Reshaping a minibinder for a HigB family toxin

We start with a helical minibinder of 81 residues, which has no reliably predicted way of sitting on its target, a type II toxin-antitoxin system HigB family toxin from unclassified Elusimicrobiota.

The target sequence, possibly one domain of the protein: MVLLGAEIIDAYKKRHPEARASLDRWRTVMQETSFQSIPELRRTFSKSYDYVPPHCHVFDVARGRHRLVALIDFKSQIVNIDALMDHGRYDRWRCA

The starting binder: NAEEELREILEELREIFEDAFENSSEDEAIKILRELAIYLYEEARERGISHEVGNRLIRQLISDFEEIRDEFPDEYEEKRQ

Computed backbone of the complex, before any changes:
């Protein structure tokens, strides 16, 4: 799929070196795989993925210490990276 | 301001989608949507628009595409030629 906002990953990796391997793996999987639906994402990411209505796709990073939030359009194959945050900030987060 | 300029561009893009559906195919319109999403995102960054606002512009672009796609059912074809 095509990733927009990948600079967010690069900046987060500098501040959080413990997330680097997980973020690099996530980026590779998303770029090299053509996911067609939420069930396909759930099959691949299992417990590390959750859909939060109305439009947010949330992924666990670094064994759940961090969360990646993305907008995904399956028809156009666009993944728009919205945010990266620690799990504490995610507890207060809402899908806007 | 820069956000208003991008929203004006977004309104002009509706005509591109209408033209693609009328004169080409849904597959071609989807390719155009992908290219415009990349363009719009890059323009937002170059103009210093926040990531949050840029994401809303992309959501609006996709929403407009879907709305126009729904306007081009099978009933569109011959009667309009």
């Amino acid at each position: 799929m095509v990733l927009l906002g990948a600079e967010i990953i690069d900046a987060y990796k500098k501040r959080h070196p413990e997330a680097r391997a997980s973020l690099d793996r996530w980026r590779t999987v998303m770029q090299e795989t053509s996911f067609q639906s939420i069930p396909e994402l759930r099959r691949t990411f299992s417990k590390s993925y959750d859909y939060v209505p109305p439009h947010c796709h949330v992924f666990d990073v670094a064994r759940g210490r961090h969360r990646l939030v993305a907008l995904i359009d399956f028809k156009s194959q666009i993944v728009n990276i919205d945010a990266l945050m620690d799990h504490g900030r995610y507890d207060r987060w809402r899908c806007a | 301001n820069a956000e208003e300029e991008l929203r004006e561009i977004l309104e002009e893009l509706r005509e591109i989608f209408e033209d693609a559906f009328e004169n080409s195919s849904e597959d071609e319109a989807i390719k155009i949507l992908r290219e415009l999403a990349i363009y719009l995102y890059e323009e937002a960054r170059e103009r210093g628009i926040s990531h949050e606002v840029g994401n809303r512009l992309i959501r609006q672009l996709i929403s407009d595409f879907e709305e126009i796609r729904d306007e081009f059912p099978d009933e569109y074809e011959e009667k309009r030629q």

Every structure and binding outcome here is computed, not measured. Each design adds mutations to the running best, initially the starting binder, and is compared with it.

1. E66H, in the binder's third helix, is predicted to favor binding. With Glu66 there is no dependable pose, whereas His66 hydrogen-bonds to the target's Asp73 and rests against both Asp73 and Lys75. Plausibly, an acid is unwelcome beside that aspartate, while histidine can donate a hydrogen bond to it. This becomes the running best.

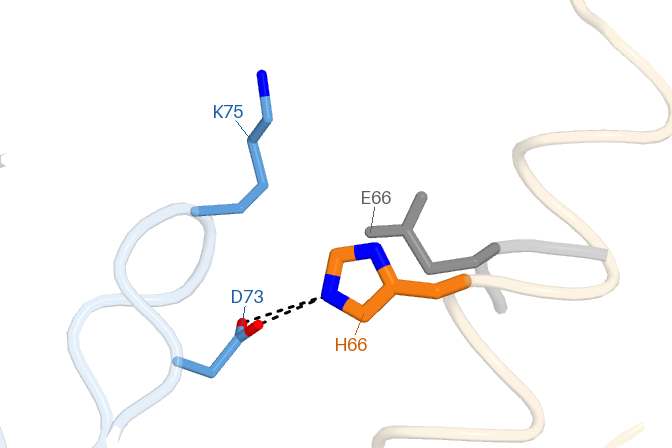
E66H beside Asp73 and Lys75, with the old side chain gray, the new one orange and target residues blue. The close-ups each come from a single predicted structure, whose polar contacts are dashed; the text counts only contacts that most of the models share.

2. Benchmarked against the running best, the H51N variant ranks about equally for predicted binding. In the third helix, His51 touches the target's Ile8 and hydrogen-bonds to the backbone of Ile81; Asn51 bonds to the backbone of Asp82 instead. The binder's Asn55 also loses its bond to the Ile81 backbone. The exchange seems roughly even, and we keep His51.

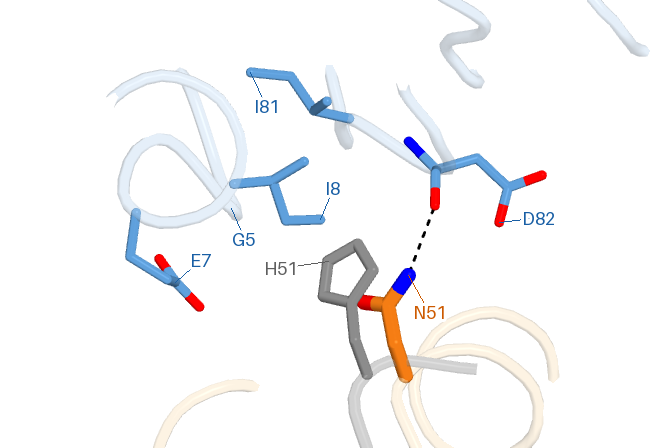
H51N near the target's Ile8, Ile81 and Asp82.

3. If I had to sum up the prediction for R45D in a word, it'd be worse. Arg45, in the second helix, forms a salt bridge with the target's Glu7. Asp45 holds no lasting contact, as we might expect from a short side chain sharing the glutamate's charge. A new contact between the binder's Ile58 and the target's Leu4 does not compensate, so Arg45 stays.

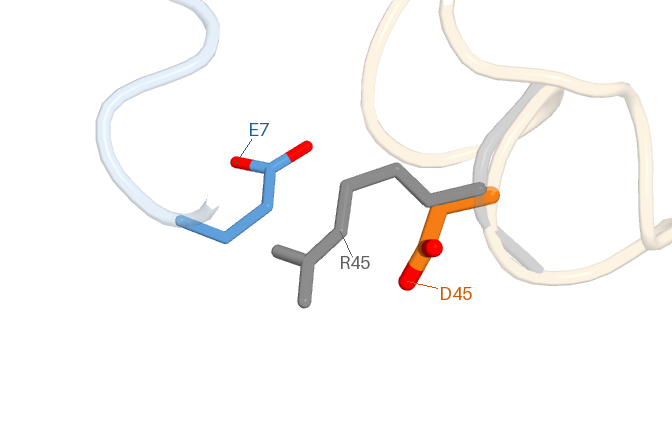
R45D opposite the target's Glu7.

4. The predicted effect of L33F+I38A on binding is an improvement. Both sit in the second helix. Leu33 touches the target's Ser76, and the larger Phe33 reaches Ile78 too. Ile38 lies against the target's Val2, whereas Ala38 only grazes Leu4.

Nearby, the binder's Arg34 takes up contact with Val2, Ile58 with Leu4, and Asn55 with Asp82, while Ile30 leaves Ser76 and Asn55 loses its bond to the Ile81 backbone. The helices may be settling more snugly, though we cannot credit either mutation alone. Both carry forward.

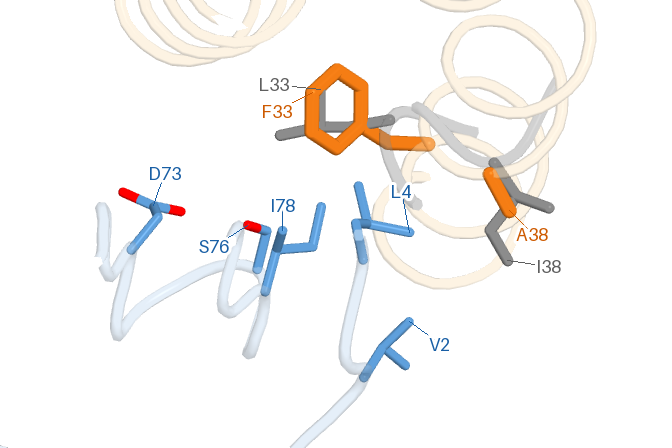
L33F+I38A with the target's Val2, Leu4, Ser76 and Ile78.

5. R45H+I58Y strongly disfavors binding in the prediction. Before the change, Arg45 pairs with the target's Glu7, and Ile58, in the third helix, nestles against Leu4 and Asn80. Afterward, the binder cannot be placed reliably. Histidine is a poor substitute in a salt bridge, and tyrosine may be too bulky; either could be responsible. We keep neither.

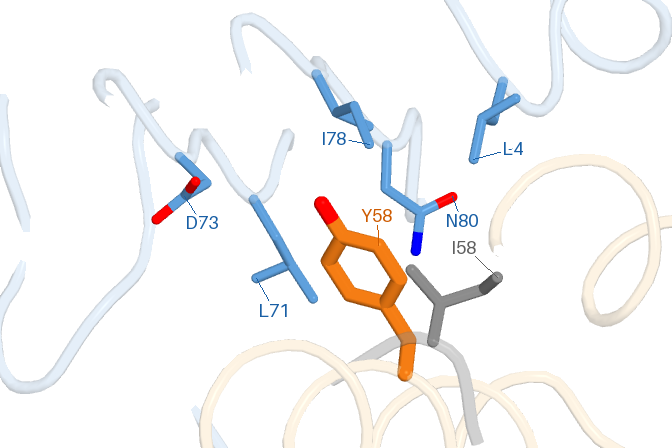
I58Y near the target's Leu4 and Asn80.

6. Against the running best, Y41N+F65Y ranks lower for predicted binding. Tyr41, in the second helix, covers the target's Leu4, Gly5 and Glu7, hydrogen-bonding to Glu7 and the Gly5 backbone. Asn41 retains only the Leu4 contact and the backbone bond. In the third helix, Phe65 leans on the target's Lys75 and Ser76, but Tyr65 merely brushes them and Asp73.

The binder's His51 gains contact with Gly5, but Arg45 loses its salt bridge. Both sites appear to loosen, and we drop the pair.

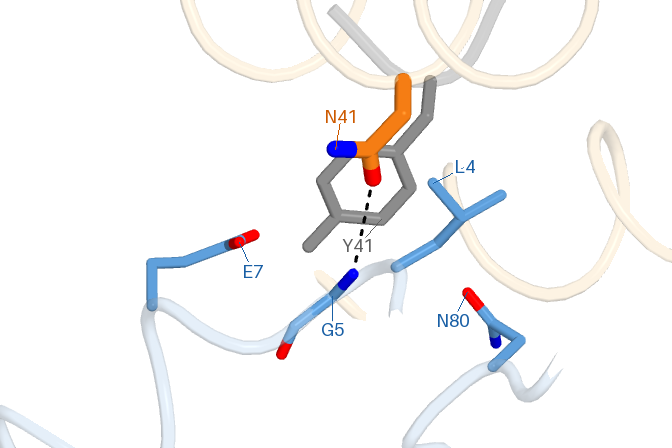
Y41N beside the target's Leu4, Gly5 and Glu7.

7. In a word, the prediction for R59Q is worse. From the third helix, Arg59 lies against the target's His55 and Leu71 and hydrogen-bonds to that histidine. Gln59 reaches only Leu71. The binder's Ile62 picks up the target's Ile78, while Asn55 slips off Asp82. Arginine's long reach and charged tip may both matter, and we retain it.

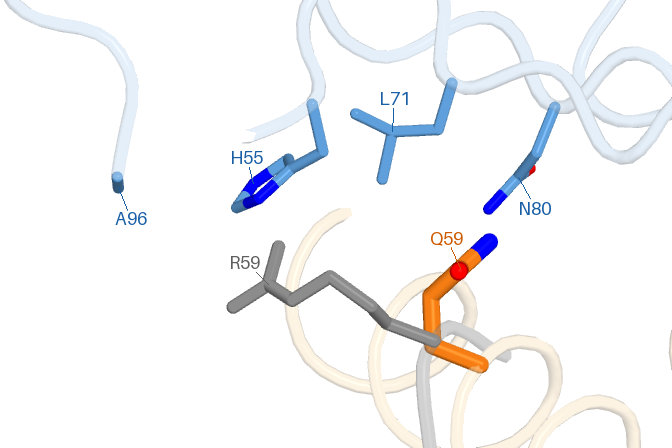
R59Q near the target's His55 and Leu71.

8. The effect of A37F+R59Y on predicted binding is a large reduction. Ala37, in the second helix, lightly touches the target's Leu4 and Ile78, while Arg59 engages His55 and Leu71. With both replaced by aromatic residues, no trustworthy pose emerges. Crowding is a reasonable guess, though we cannot say at which site. The running best stands.

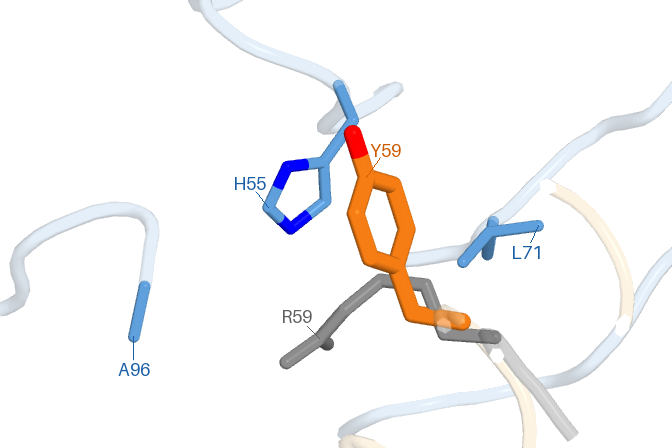
R59Y with the target's His55, Leu71 and Ala96.

9. N55Y+F65K, both in the third helix, is predicted to disfavor binding heavily. The binder's Asn55 hydrogen-bonds to the target's Asn80 and the backbone of Asp82, and Phe65 rests on Lys75 and Ser76. The variant has no convincing placement. Tyrosine may overfill a small polar site, and Lys65 would bring positive charge toward Lys75. Neither is kept.

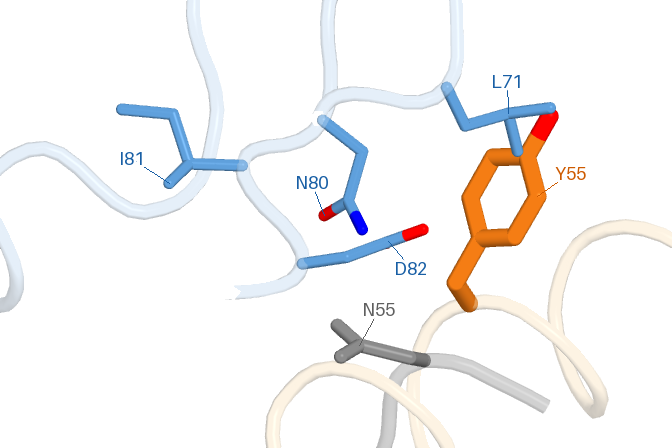
N55Y near the target's Asn80 and Asp82, with the variant superimposed on the earlier design's pose.

10. Benchmarked against the running best, R34M ranks far lower for predicted binding. Arg34 stretches from the second helix across the target's Val2, Ser76 and Ile78; with Met34, the pose becomes uncertain. Methionine also offers a long, flexible chain, so I infer that arginine's polar, charged end contributes something beyond packing. Arg34 remains.

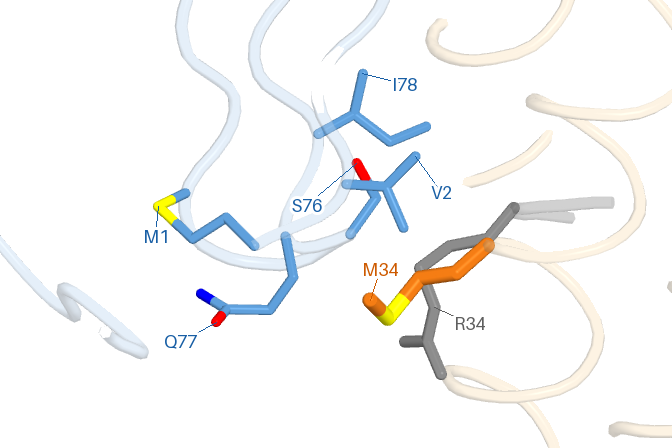
R34M beside the target's Val2, Ser76 and Ile78.

11. If I had to sum up the prediction for A37M, it'd be much worse. Where Ala37 skims the target's Leu4 and Ile78, Met37 presses on Ile78. But the binder's Tyr41 loses its bond to the Gly5 backbone, and Ile58 comes away from Leu4. Extra bulk may wedge the surfaces apart, which would also fit the design containing Phe37. We keep alanine.

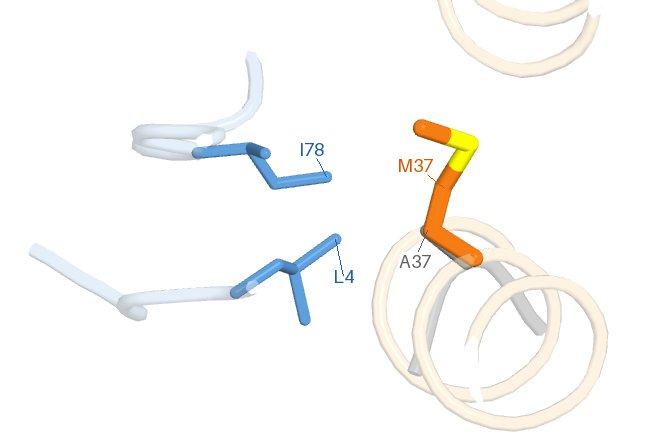
A37M facing the target's Leu4 and Ile78.

12. Judged against the running best, the predicted effect of R69L is an improvement. Arg69, in the third helix, touches the target's Lys75, bringing like charges together. Leu69 preserves the contact without the charge. The likely benefit is relief from repulsion, with leucine suiting the hydrocarbon stem of the lysine. This is our new running best.

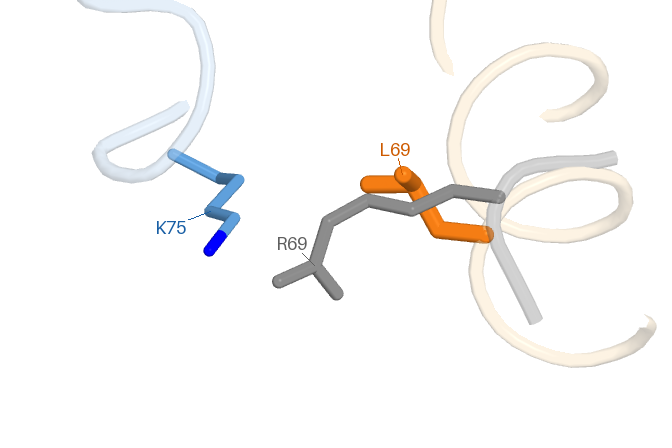
R69L next to the target's Lys75.

13. I30E+L69Y is predicted to disfavor binding. Ile30, in the second helix, sits against the target's Lys75, but Glu30 hardly reaches it despite the opposite charge. Tyr69 touches Lys75 as Leu69 does, and the binder's Asn55 loses its bond to the Asp82 backbone. Lost nonpolar contact at position 30 may contribute, but the mutations are not separated. We discard both.

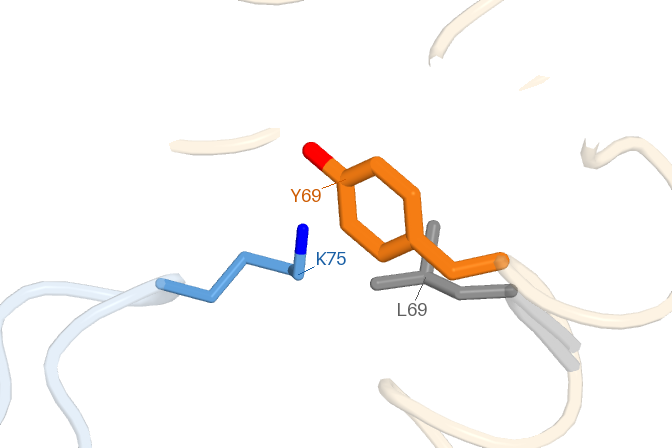
L69Y next to the target's Lys75.

14. Compared with the running best, F65Y ranks far lower for predicted binding. Tyr65 touches the target's Lys75 and Ser76 just as Phe65 does, so local contacts don't explain the drop. Elsewhere, the binder's Glu26 loses its salt bridge to Lys75, and Arg45 disengages from Glu7. Perhaps accommodating the hydroxyl shifts the whole binder. Phe65 stays.

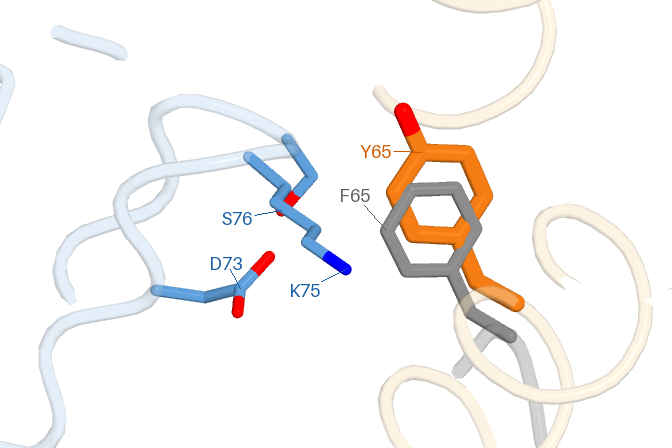
F65Y with the target's Asp73, Lys75 and Ser76.

15. Summed up briefly, the prediction for F33Q+F65L is much worse. Gln33 keeps Phe33's contact with the target's Ser76 but not with Ile78. Leu65 finds no stable partner where Phe65 meets Lys75 and Ser76.

The binder's Ile62 gains Ile78, and Asp70 forms a salt bridge to Lys75. However, Leu69 leaves Lys75, Ile58 leaves Asn80, and Asn55 loses its Asp82 backbone bond. The rings seem to support this region, although their shares are unknown. We retain both phenylalanines.

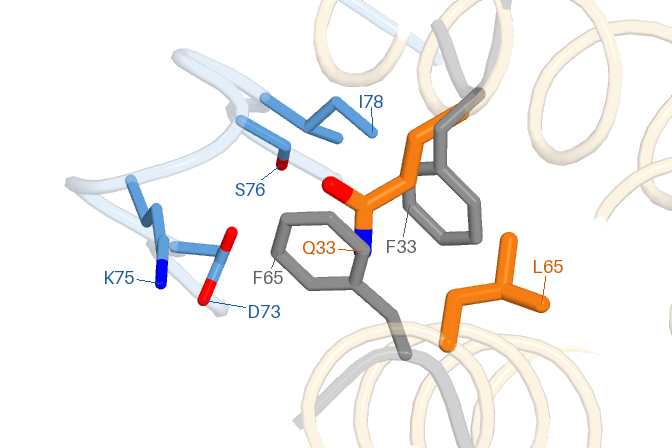
F33Q+F65L around the target's Lys75, Ser76 and Ile78.

16. The predicted effect of Y41K+R59Q on binding is a steep reduction. Lys41 still touches the target's Leu4 and hydrogen-bonds to Asn80, but abandons Tyr41's contacts with Gly5 and Glu7. Gln59 again keeps Leu71 and loses the target's His55. The binder's Arg45 salt bridge and Asn55 bond to the Asp82 backbone also disappear. R59Q alone cost less on an earlier background, suggesting that losing tyrosine adds damage. Neither carries forward.

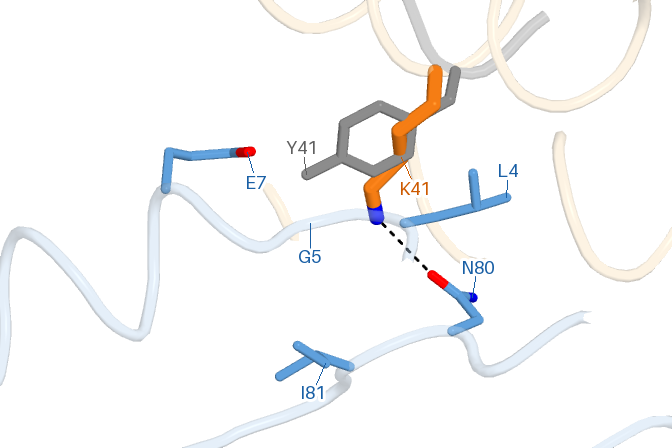
Y41K near the target's Leu4, Gly5, Glu7 and Asn80.

17. R34N+F65Y markedly disfavors predicted binding. Arg34 spans the target's Val2, Ser76 and Ile78 and here hydrogen-bonds to the Ser76 backbone; the shorter Asn34 reaches only Val2. Tyr65 maintains contact with Lys75 and Ser76. The binder's Glu26 loses its salt bridge, and His51 its bonds to the backbone of Ile81 and Asp82. Because F65Y alone is already so costly, we cannot size the effect of R34N. We drop both.

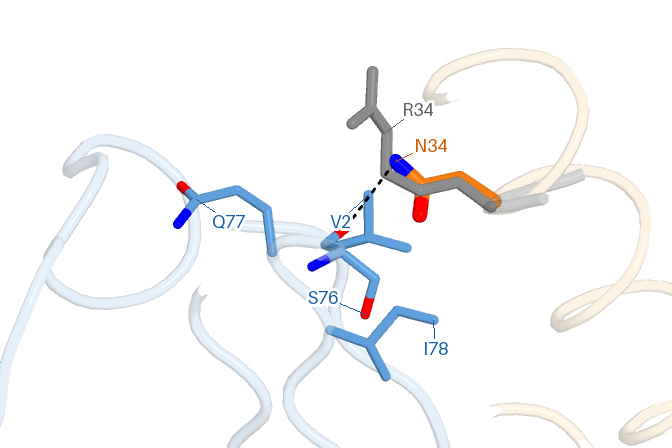
R34N beside the target's Val2, Ser76 and Ile78.

18. Benchmarked against the running best, R59M ranks lower for predicted binding. Met59 touches the target's His55 and Leu71, as Arg59 does, while the binder's Asn55 loses its bond to the Asp82 backbone. The local contacts offer little explanation, but together with the glutamine result, this hints that arginine's charged tip is useful. We keep Arg59.

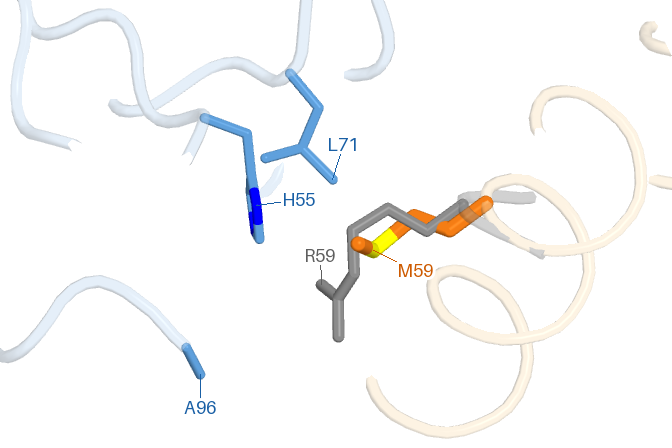
R59M near the target's His55 and Leu71.

19. In a word, the prediction for H51N+N55S is better. Asn51 keeps His51's contact with the target's Ile8 but gives up the backbone bonds to Ile81 and Asp82. Like Asn55, Ser55 bonds to the target's Asn80 and touches Asp82, but it now bonds to the aspartate's side chain instead of its backbone. The binder's Arg59 gains a bond to the backbone of the target's Ala96.

A compact hydroxyl may suit this polar patch. H51N was neutral on an earlier background, but serine is never tested alone, so the credit goes to the pair. Both carry forward.

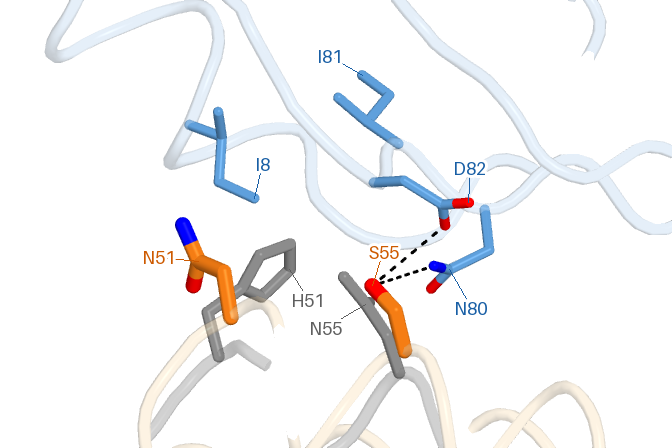
H51N+N55S with the target's Ile8, Asn80, Ile81 and Asp82.

That last design, carrying L33F+I38A+H51N+N55S+E66H+R69L, is the overall best. Its predicted binding is far better than the starting design's, and its interface is modelled with confidence.

The final binder: NAEEELREILEELREIFEDAFENSSEDEAIKIFRELAAYLYEEARERGISNEVGSRLIRQLISDFHEILDEFPDEYEEKRQ

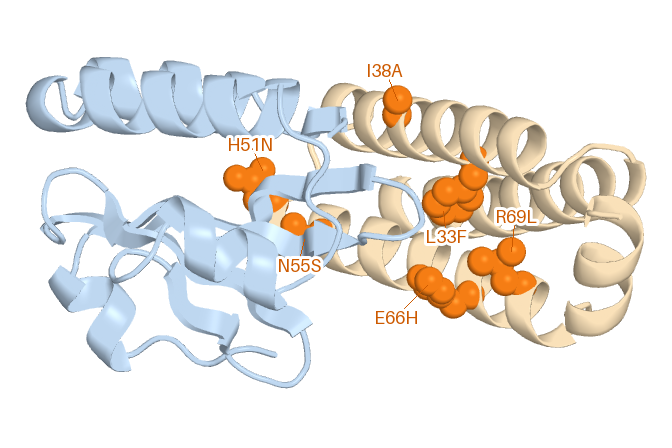
The final complex, with the target pale blue, the binder pale orange and side chains that differ from the start as orange spheres.

So what does this target want? The predictions favor two helices laid across its strands and neighboring loops. Around the target's Lys75 and Ser76, they favor nonpolar side chains at binder positions 30, 33, 65 and 69, particularly phenylalanine at 65, with Glu26 supplying a countercharge. His66 offers a hydrogen bond to the target's Asp73, and Ile58 and Ile62 provide packing against the strands.

They also favor long arginines: at 34 across the target's Val2, Ser76 and Ile78, at 45 opposite Glu7, and at 59 over His55 and Leu71. The binder's Tyr41 supplies a broad ring over Leu4 and Gly5 and a hydrogen bond to Glu7. Position 37 is best left small, with alanine at 38 accompanying Phe33, while compact polar residues at 51 and 55 suit the patch formed by the target's Ile8, Asn80 and Asp82.

The predictions disfavor acids facing the target's Glu7 or Asp73, positive charge beside Lys75, bulk at binder position 37, and even an added hydroxyl at 65. Large rings at 55 and 58 are also suspect, although each appears only alongside another mutation.